Nanobody substitutions against ribosome-binding factor A

A loop proline, the second of two in a row, marks this site on bacterial ribosome-binding factor A, where three aromatic side chains of a nanobody gather around one small ring. All structures and outcomes here are computed predictions, and none has been measured in an assay.

Target sequence: MSYRLEKFTSTLQQTLAEILTRDSLNPDFKLVSIMRVQLGRDLKKATVAISCPPGKEDHVLQQLNRSQGFIKRQLDRKMILRHMPELEFVKDSALELEQQISRLQKEGDNESTRS

Starting nanobody: QVQLQESGGGLVQAGGSLRLSCAASGTIFRIHWSGWYRQAPGKEREFVATISNQGDTVYADSVKGRFTISRDNAKNTVYLQMNSLKPEDTAVYYCAVNVRLSPYPSDYRTYWGQGTQVTVSS

This is the structural model for those sequences.
Amino acid sequence: MSYRLEKFTSTLQQTLAEILTRDSLNPDFKLVSIMRVQLGRDLKKATVAISCPPGKEDHVLQQLNRSQGFIKRQLDRKMILRHMPELEFVKDSALELEQQISRLQKEGDNESTRS
Amino acid sequence: QVQLQESGGGLVQAGGSLRLSCAASGTIFRIHWSGWYRQAPGKEREFVATISNQGDTVYADSVKGRFTISRDNAKNTVYLQMNSLKPEDTAVYYCAVNVRLSPYPSDYRTYWGQGTQVTVSS
């Protein structure tokens, strides 16, 4: 059901943000914004798009990948999960581009171009 | 719709101190982080320091121990105290503020100041 998936995804996003900003000792994680969580229909994989201060992206992604054990333990403490999804942390650029294209198509549909 | 006003730059002799300020105004649900970047002529903009909404700080190695980032949440203002300045600190300094614009998830945007010149003479 789309509603249940959206609710679970929203809860996962909020919980991940709390883990990174409140439970982590890593100061770089406290600068992370969770921009989007995209969950597979079978709930086995979660793609987590993040944003952070410019220039720190690769470093932060490397550290998030190395900290998945900690993150998963905190998720297990904070959420009722039948199965722990595999977490994939990515830069928000791919998802942001997709959203920007959709926004531009909506604007083109709703009003004429003028200077 | 967020505006940033930077101040505090100028000319100072090596070994001296300056304090930069960056005040944010406009429609802000929450500031997520604030920071400072700098750009010397002919170089790429580089990270200097950030402070999270919980007060945690991160510094570039080149400024650790000399620079201190702080904030005043009541004024939506971030500061950079720069001590023991060196000629290589000469640059245009830009504040950056990552703002949450609404209660909706993912509604974050980074705003940049216009830049303030810091010049450190020998």

Numbering is sequential along each chain and follows no antibody scheme. The proline is target P54, and the aromatics are binder W33, Y37 and W112. CDR2 faces the target's helical stretch around P27 and K30, while CDR3 lies along the strand from S33 to M35. Each mutant is compared with the reference, the best design so far.

Mutant 1. The W33→Y variant's predicted affinity for the target decreases sharply. In the reference, this CDR1 tryptophan rests against target L31, P53 and P54. Tyrosine is still aromatic, but the mutant cannot be placed reliably on the target. A single ring probably covers too little of this nonpolar patch.

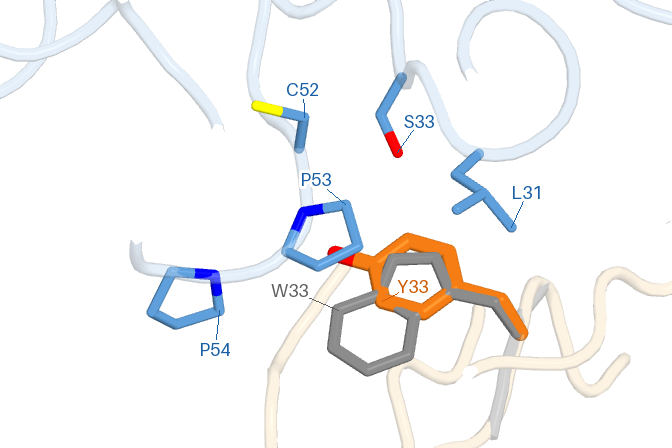
W33→Y overlaid on the reference pose near target L31, P53 and P54, with the old side chain gray, the new one orange and target residues blue. The close-ups each come from a single predicted structure, whose polar contacts are dashed; the discussion ignores those that don't recur across predictions.

Mutant 2. Introducing T50→P into the binder greatly decreases its predicted affinity. The CDR2 threonine touches target P53, and with proline no dependable binding mode emerges. Proline lacks a backbone NH and may distort the strand supporting this contact.

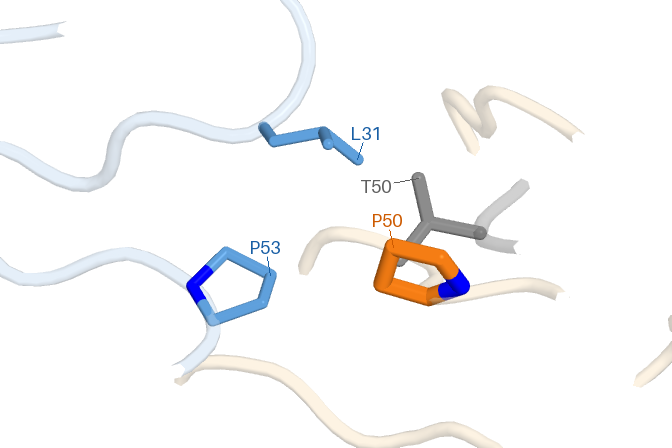
T50→P beside target L31 and P53.

Mutant 3. Predicted effect on affinity, S106→Y: detrimental. The CDR3 serine lies against target M35 and hydrogen-bonds to its backbone and to target Q13. The mutant's placement is uncertain, but a large ring plausibly crowds a spot where the loop runs close to the target.

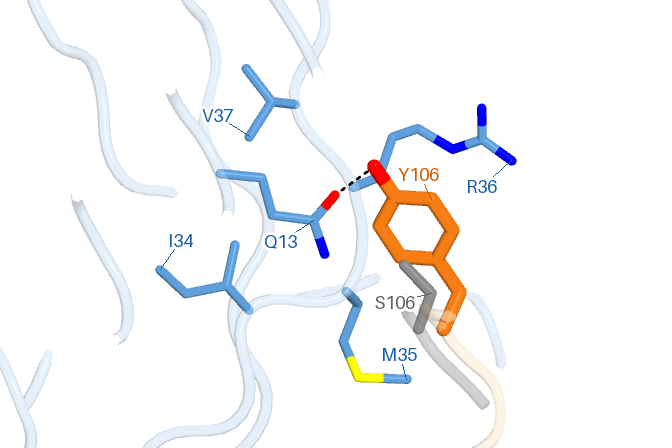
S106→Y beside target Q13, I34 and M35.

Mutant 4. The Y108→P variant's modelled affinity falls steeply. The CDR3 tyrosine lies over target S33 and M35, whereas the mutant has no well-defined position. Proline removes a broad surface suited to methionine and restricts the loop's backbone, and either change could matter.

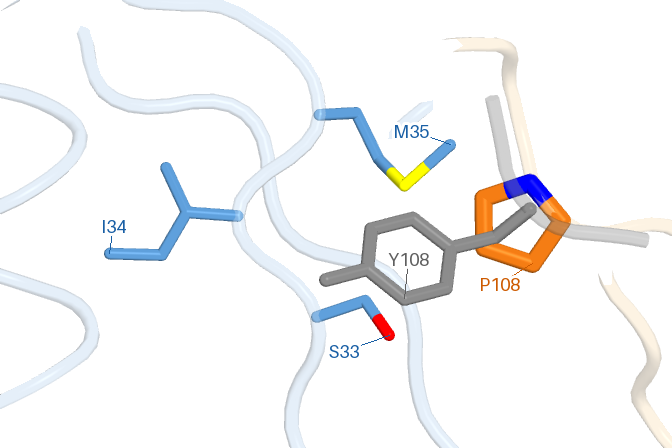
Y108→P beside target S33, I34 and M35.

Mutant 5. Introducing W33→V greatly lowers the binder's predicted affinity. Valine keeps the nonpolar character but is much too short to span target L31, P53 and P54 as tryptophan does, and the complex is left unresolved. Together with the tyrosine result, this suggests that the position needs the full indole.

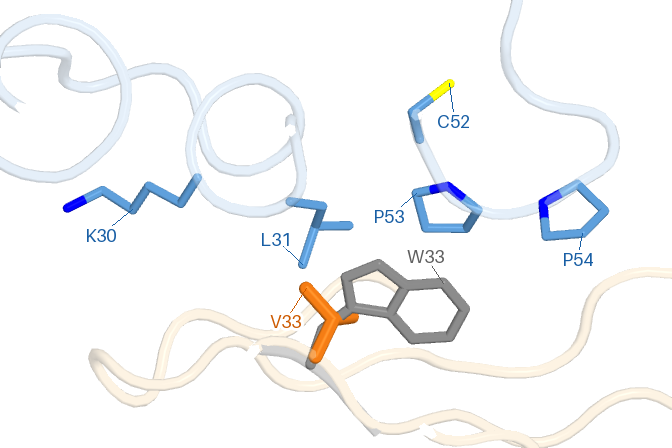
W33→V overlaid on the reference pose near target L31, P53 and P54.

Mutant 6. Expected effect on affinity, S52→L: strongly detrimental. The CDR2 serine sits against target K30, and the leucine mutant yields no trustworthy arrangement. A larger, nonpolar side chain may crowd the lysine where it pairs with binder D56.

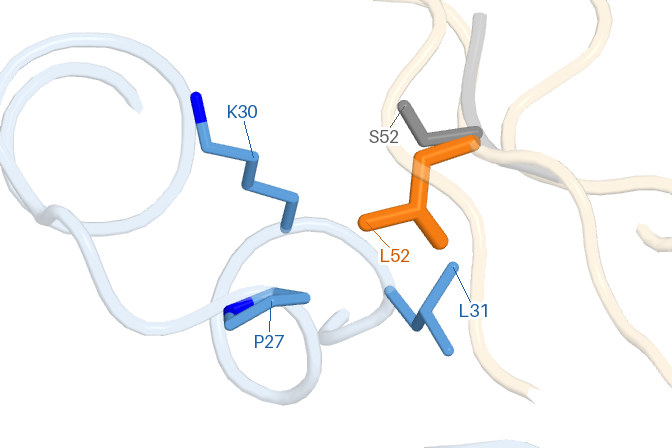
S52→L overlaid on the reference pose near target P27, K30 and L31.

Mutant 7. The D56→G variant's predicted affinity drops substantially. The CDR2 aspartate lies alongside target K30 and forms a salt bridge with it. Glycine offers neither charge nor side-chain surface, and it may also loosen the loop. The mutant's docking is uncertain.

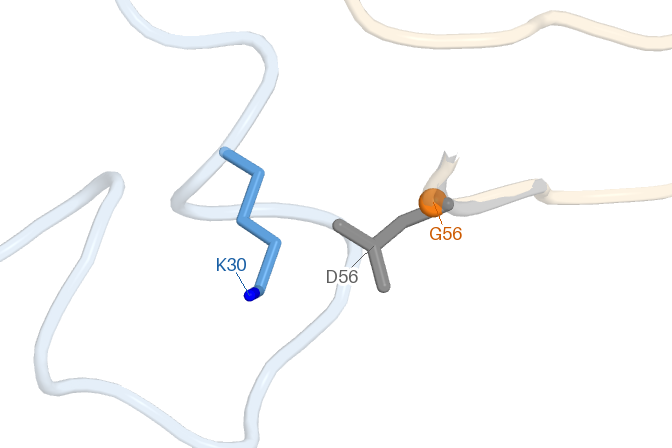
D56→G overlaid on the reference pose near target K30.

Mutant 8. Introducing Y108→T reduces the binder's computed affinity by a wide margin, with no reliable complex to inspect. Threonine restricts the backbone much less than proline does, so the likely common cause is loss of the ring that covers target S33 and M35.

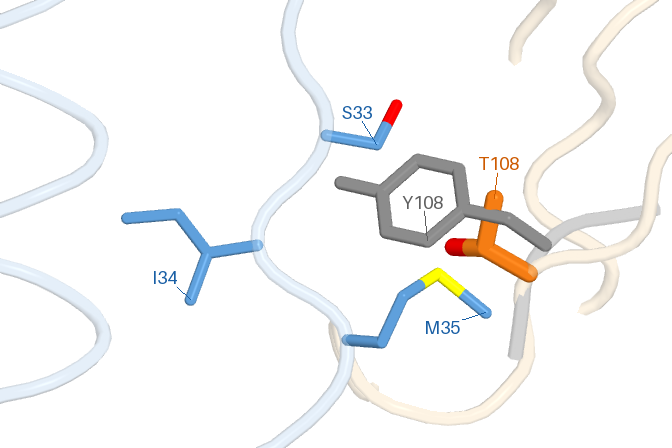
Y108→T beside target S33, I34 and M35.

Mutant 9. Predicted effect on affinity, D56→T: strongly detrimental. Threonine can hydrogen-bond but cannot replace the salt bridge to target K30, and the binder's placement is again doubtful. With both neutral replacements faring so poorly, the negative charge appears to be what matters. The starting design remains the reference.

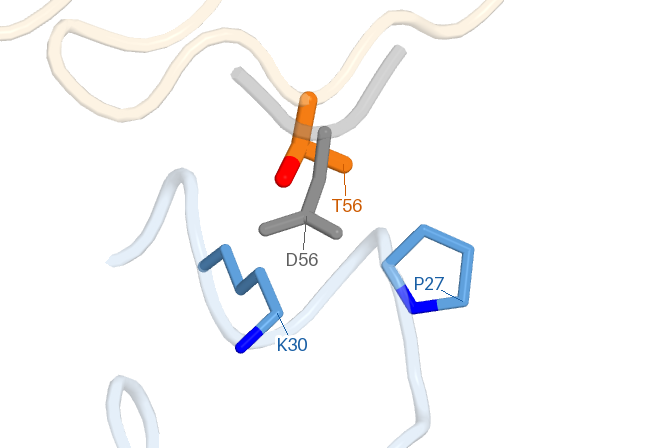
D56→T beside target P27 and K30.

Mutant 10. The T110→L variant's predicted affinity increases. The CDR3 threonine has no consistent contact with the target, but leucine reaches target P54, adding to the nonpolar enclosure around its ring. Binder W33 also gains a hydrogen bond to the backbone of target L31, which suggests better seating of the whole patch. This mutant becomes the reference.

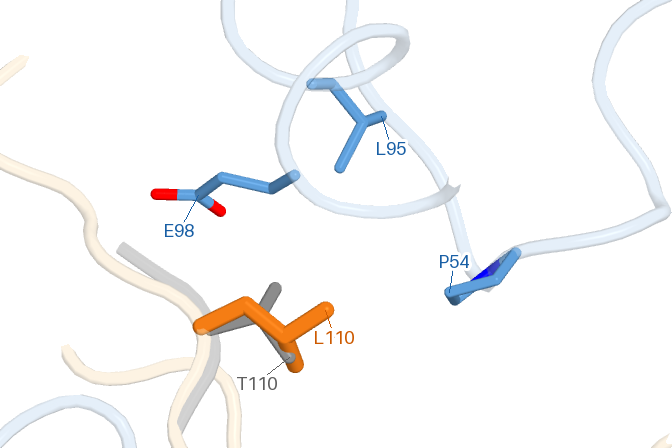
T110→L near target P54, L95 and E98, with the previous binder overlaid on the new pose.

Mutant 11. Introducing L110→D greatly decreases the binder's predicted affinity. Aspartate only grazes target P54, and the binder shifts. The W33 hydrogen bond to target L31 is lost, as is the D56 salt bridge to target K30. A carboxylate is costly to strip of water, and a proline ring offers it little in return.

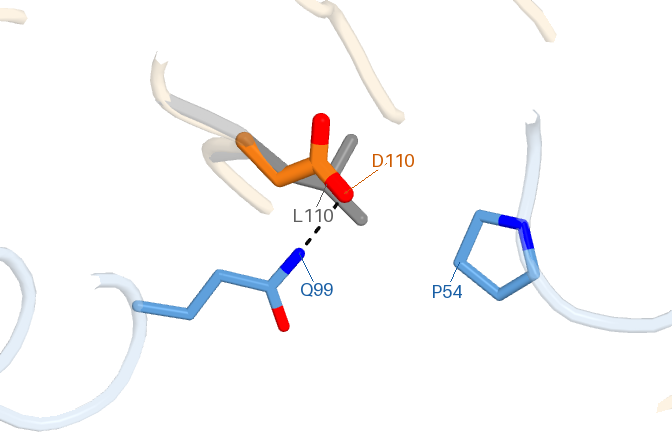
L110→D near target P54 and Q99, with the previous binder overlaid on the new pose.

Mutant 12. Modelled effect on affinity, R109→L: strongly detrimental. This CDR3 arginine has no persistent target contact, and leucine merely brushes target E98, yet the binder moves. Binder H32 gains contact with target L31, but W33 loses its hydrogen bond to that residue, and binder S106 loses its bonds to target Q13 and the M35 backbone. The arginine's own contacts do not explain this, though it may help shape the loop.

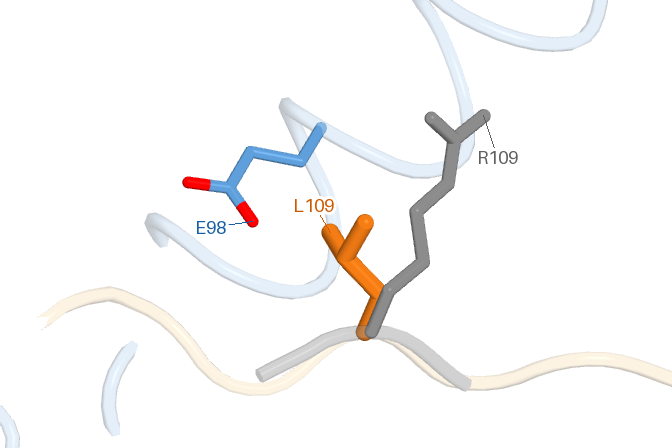
R109→L near target E98, with the previous binder overlaid on the new pose.

Mutant 13. The L110→V variant's expected affinity falls sharply. Leucine presses against target P54, while the valine mutant cannot be positioned with confidence. Valine is short and branched near the backbone, like the original threonine, so this position seems to need reach as well as nonpolar character.

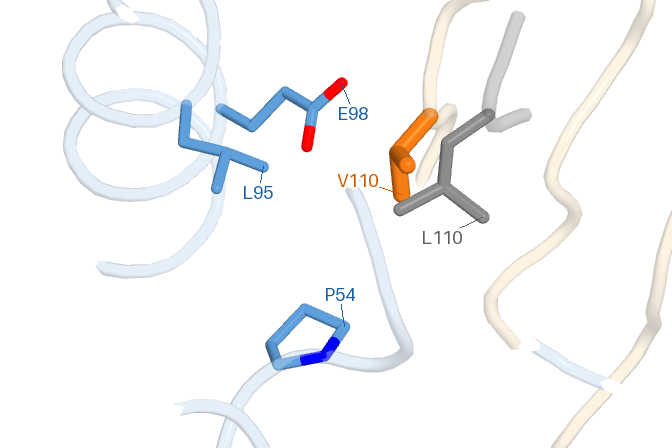
L110→V near target P54, L95 and E98.

Mutant 14. Introducing T50→S greatly weakens the binder's predicted affinity. In the current reference, the threonine touches both target L31 and P53. Serine lacks only a methyl group, yet no convincing complex forms in the prediction. That methyl may fill a small gap or steady the binder's strand, and given the proline result, threonine's particular shape seems important.

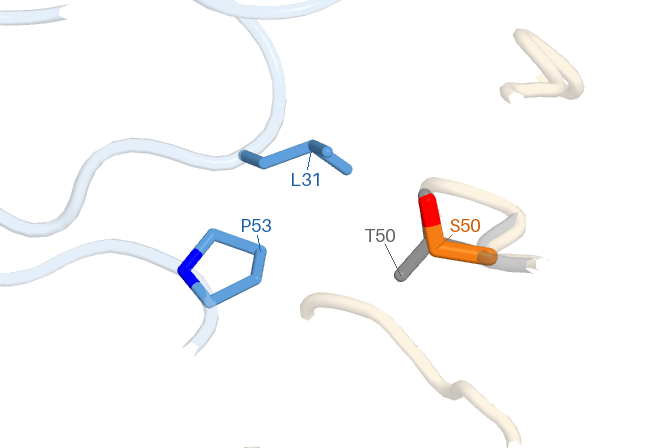
T50→S overlaid on the reference pose near target L31 and P53.

Mutant 15. Predicted effect on affinity, V58→I: beneficial. The CDR2 valine contacts target P27, and isoleucine keeps that contact while extending to target D28. One extra carbon probably fills space at the rim while preserving the branching that suits a strand. This mutant becomes the reference, carrying L110 with it.

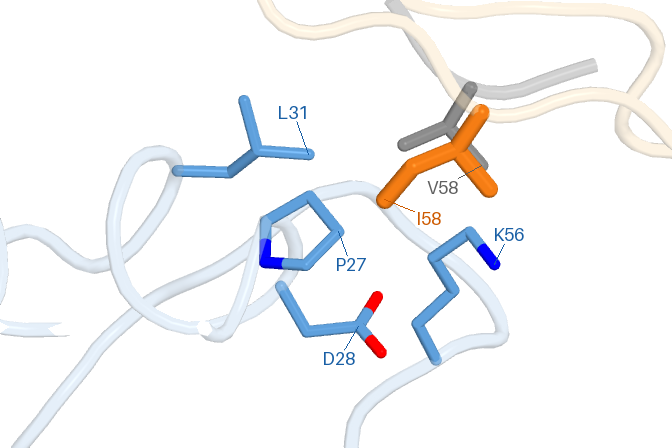
V58→I near target P27, D28, L31 and K56.

Mutant 16. The S106→G variant's predicted affinity increases. In the reference, serine touches target M35 and hydrogen-bonds to target Q13 and the backbone of I34 and M35. Glycine only skims these three residues, so its own contacts do not account for the gain. With tyrosine unfavorable here, one reading is that space and backbone freedom matter more than those hydrogen bonds. The substitution is kept.

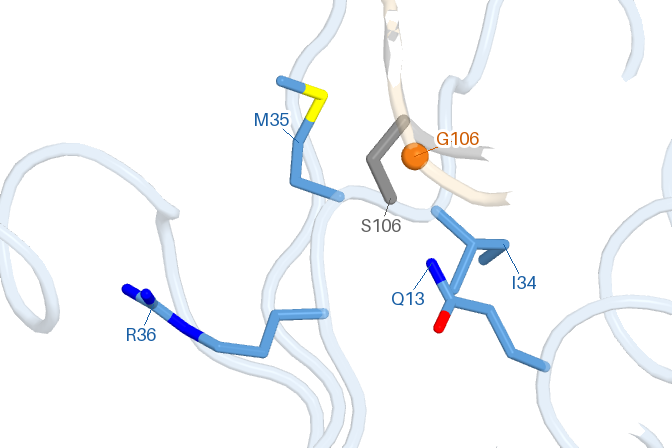
S106→G near target Q13, I34 and M35.

The best design overall is V58→I + S106→G + T110→L. It is predicted to bind far better than the starting nanobody, with a confidently modelled interface.

Final nanobody: QVQLQESGGGLVQAGGSLRLSCAASGTIFRIHWSGWYRQAPGKEREFVATISNQGDTIYADSVKGRFTISRDNAKNTVYLQMNSLKPEDTAVYYCAVNVRLSPYPGDYRLYWGQGTQVTVSS

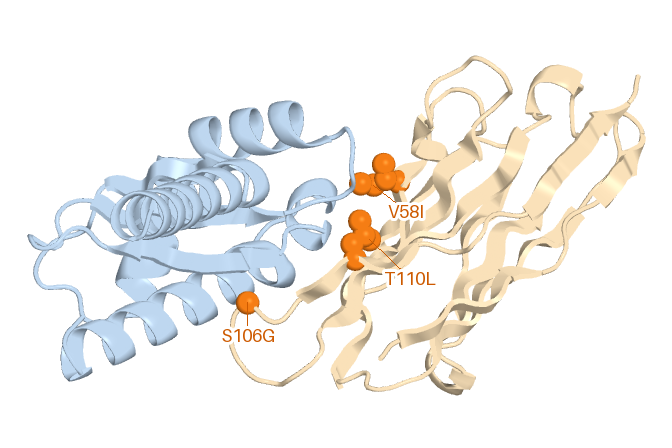
The final complex, with the target pale blue, the binder pale orange and side chains that differ from the start shown as orange spheres.

The predictions favor a close nonpolar fit around target L31, P53 and P54. Binder W33 spans all three and hydrogen-bonds to the L31 backbone, T50 fits against L31 and P53, and L110 joins framework residues Y37 and W112 around P54. They also favor an aspartate at binder 56 to pair with target K30, with a small residue at binder 52. Isoleucine suits binder 58, beside target P27 and D28. In CDR3, the preference is for tyrosine at 108 to cover target S33 and M35, glycine at 106, and retention of R109 despite its lack of steady contact.

Other contacts in the final model are untested by substitution. Binder H32 and Y37 hydrogen-bond to the backbone of target V32 and P54, respectively, binder Q54 to target K30 and the T21 backbone, and binder N98 to target S33. Binder F47 rests against target K56, and binder P105 against target Q13 and Q14.

The predictions disfavor smaller side chains at binder 33, 50, 108 and 110, proline at 50 or 108, and bulk at 52 or 106. They also argue against removing the negative charge opposite target K30 or placing one against target P54.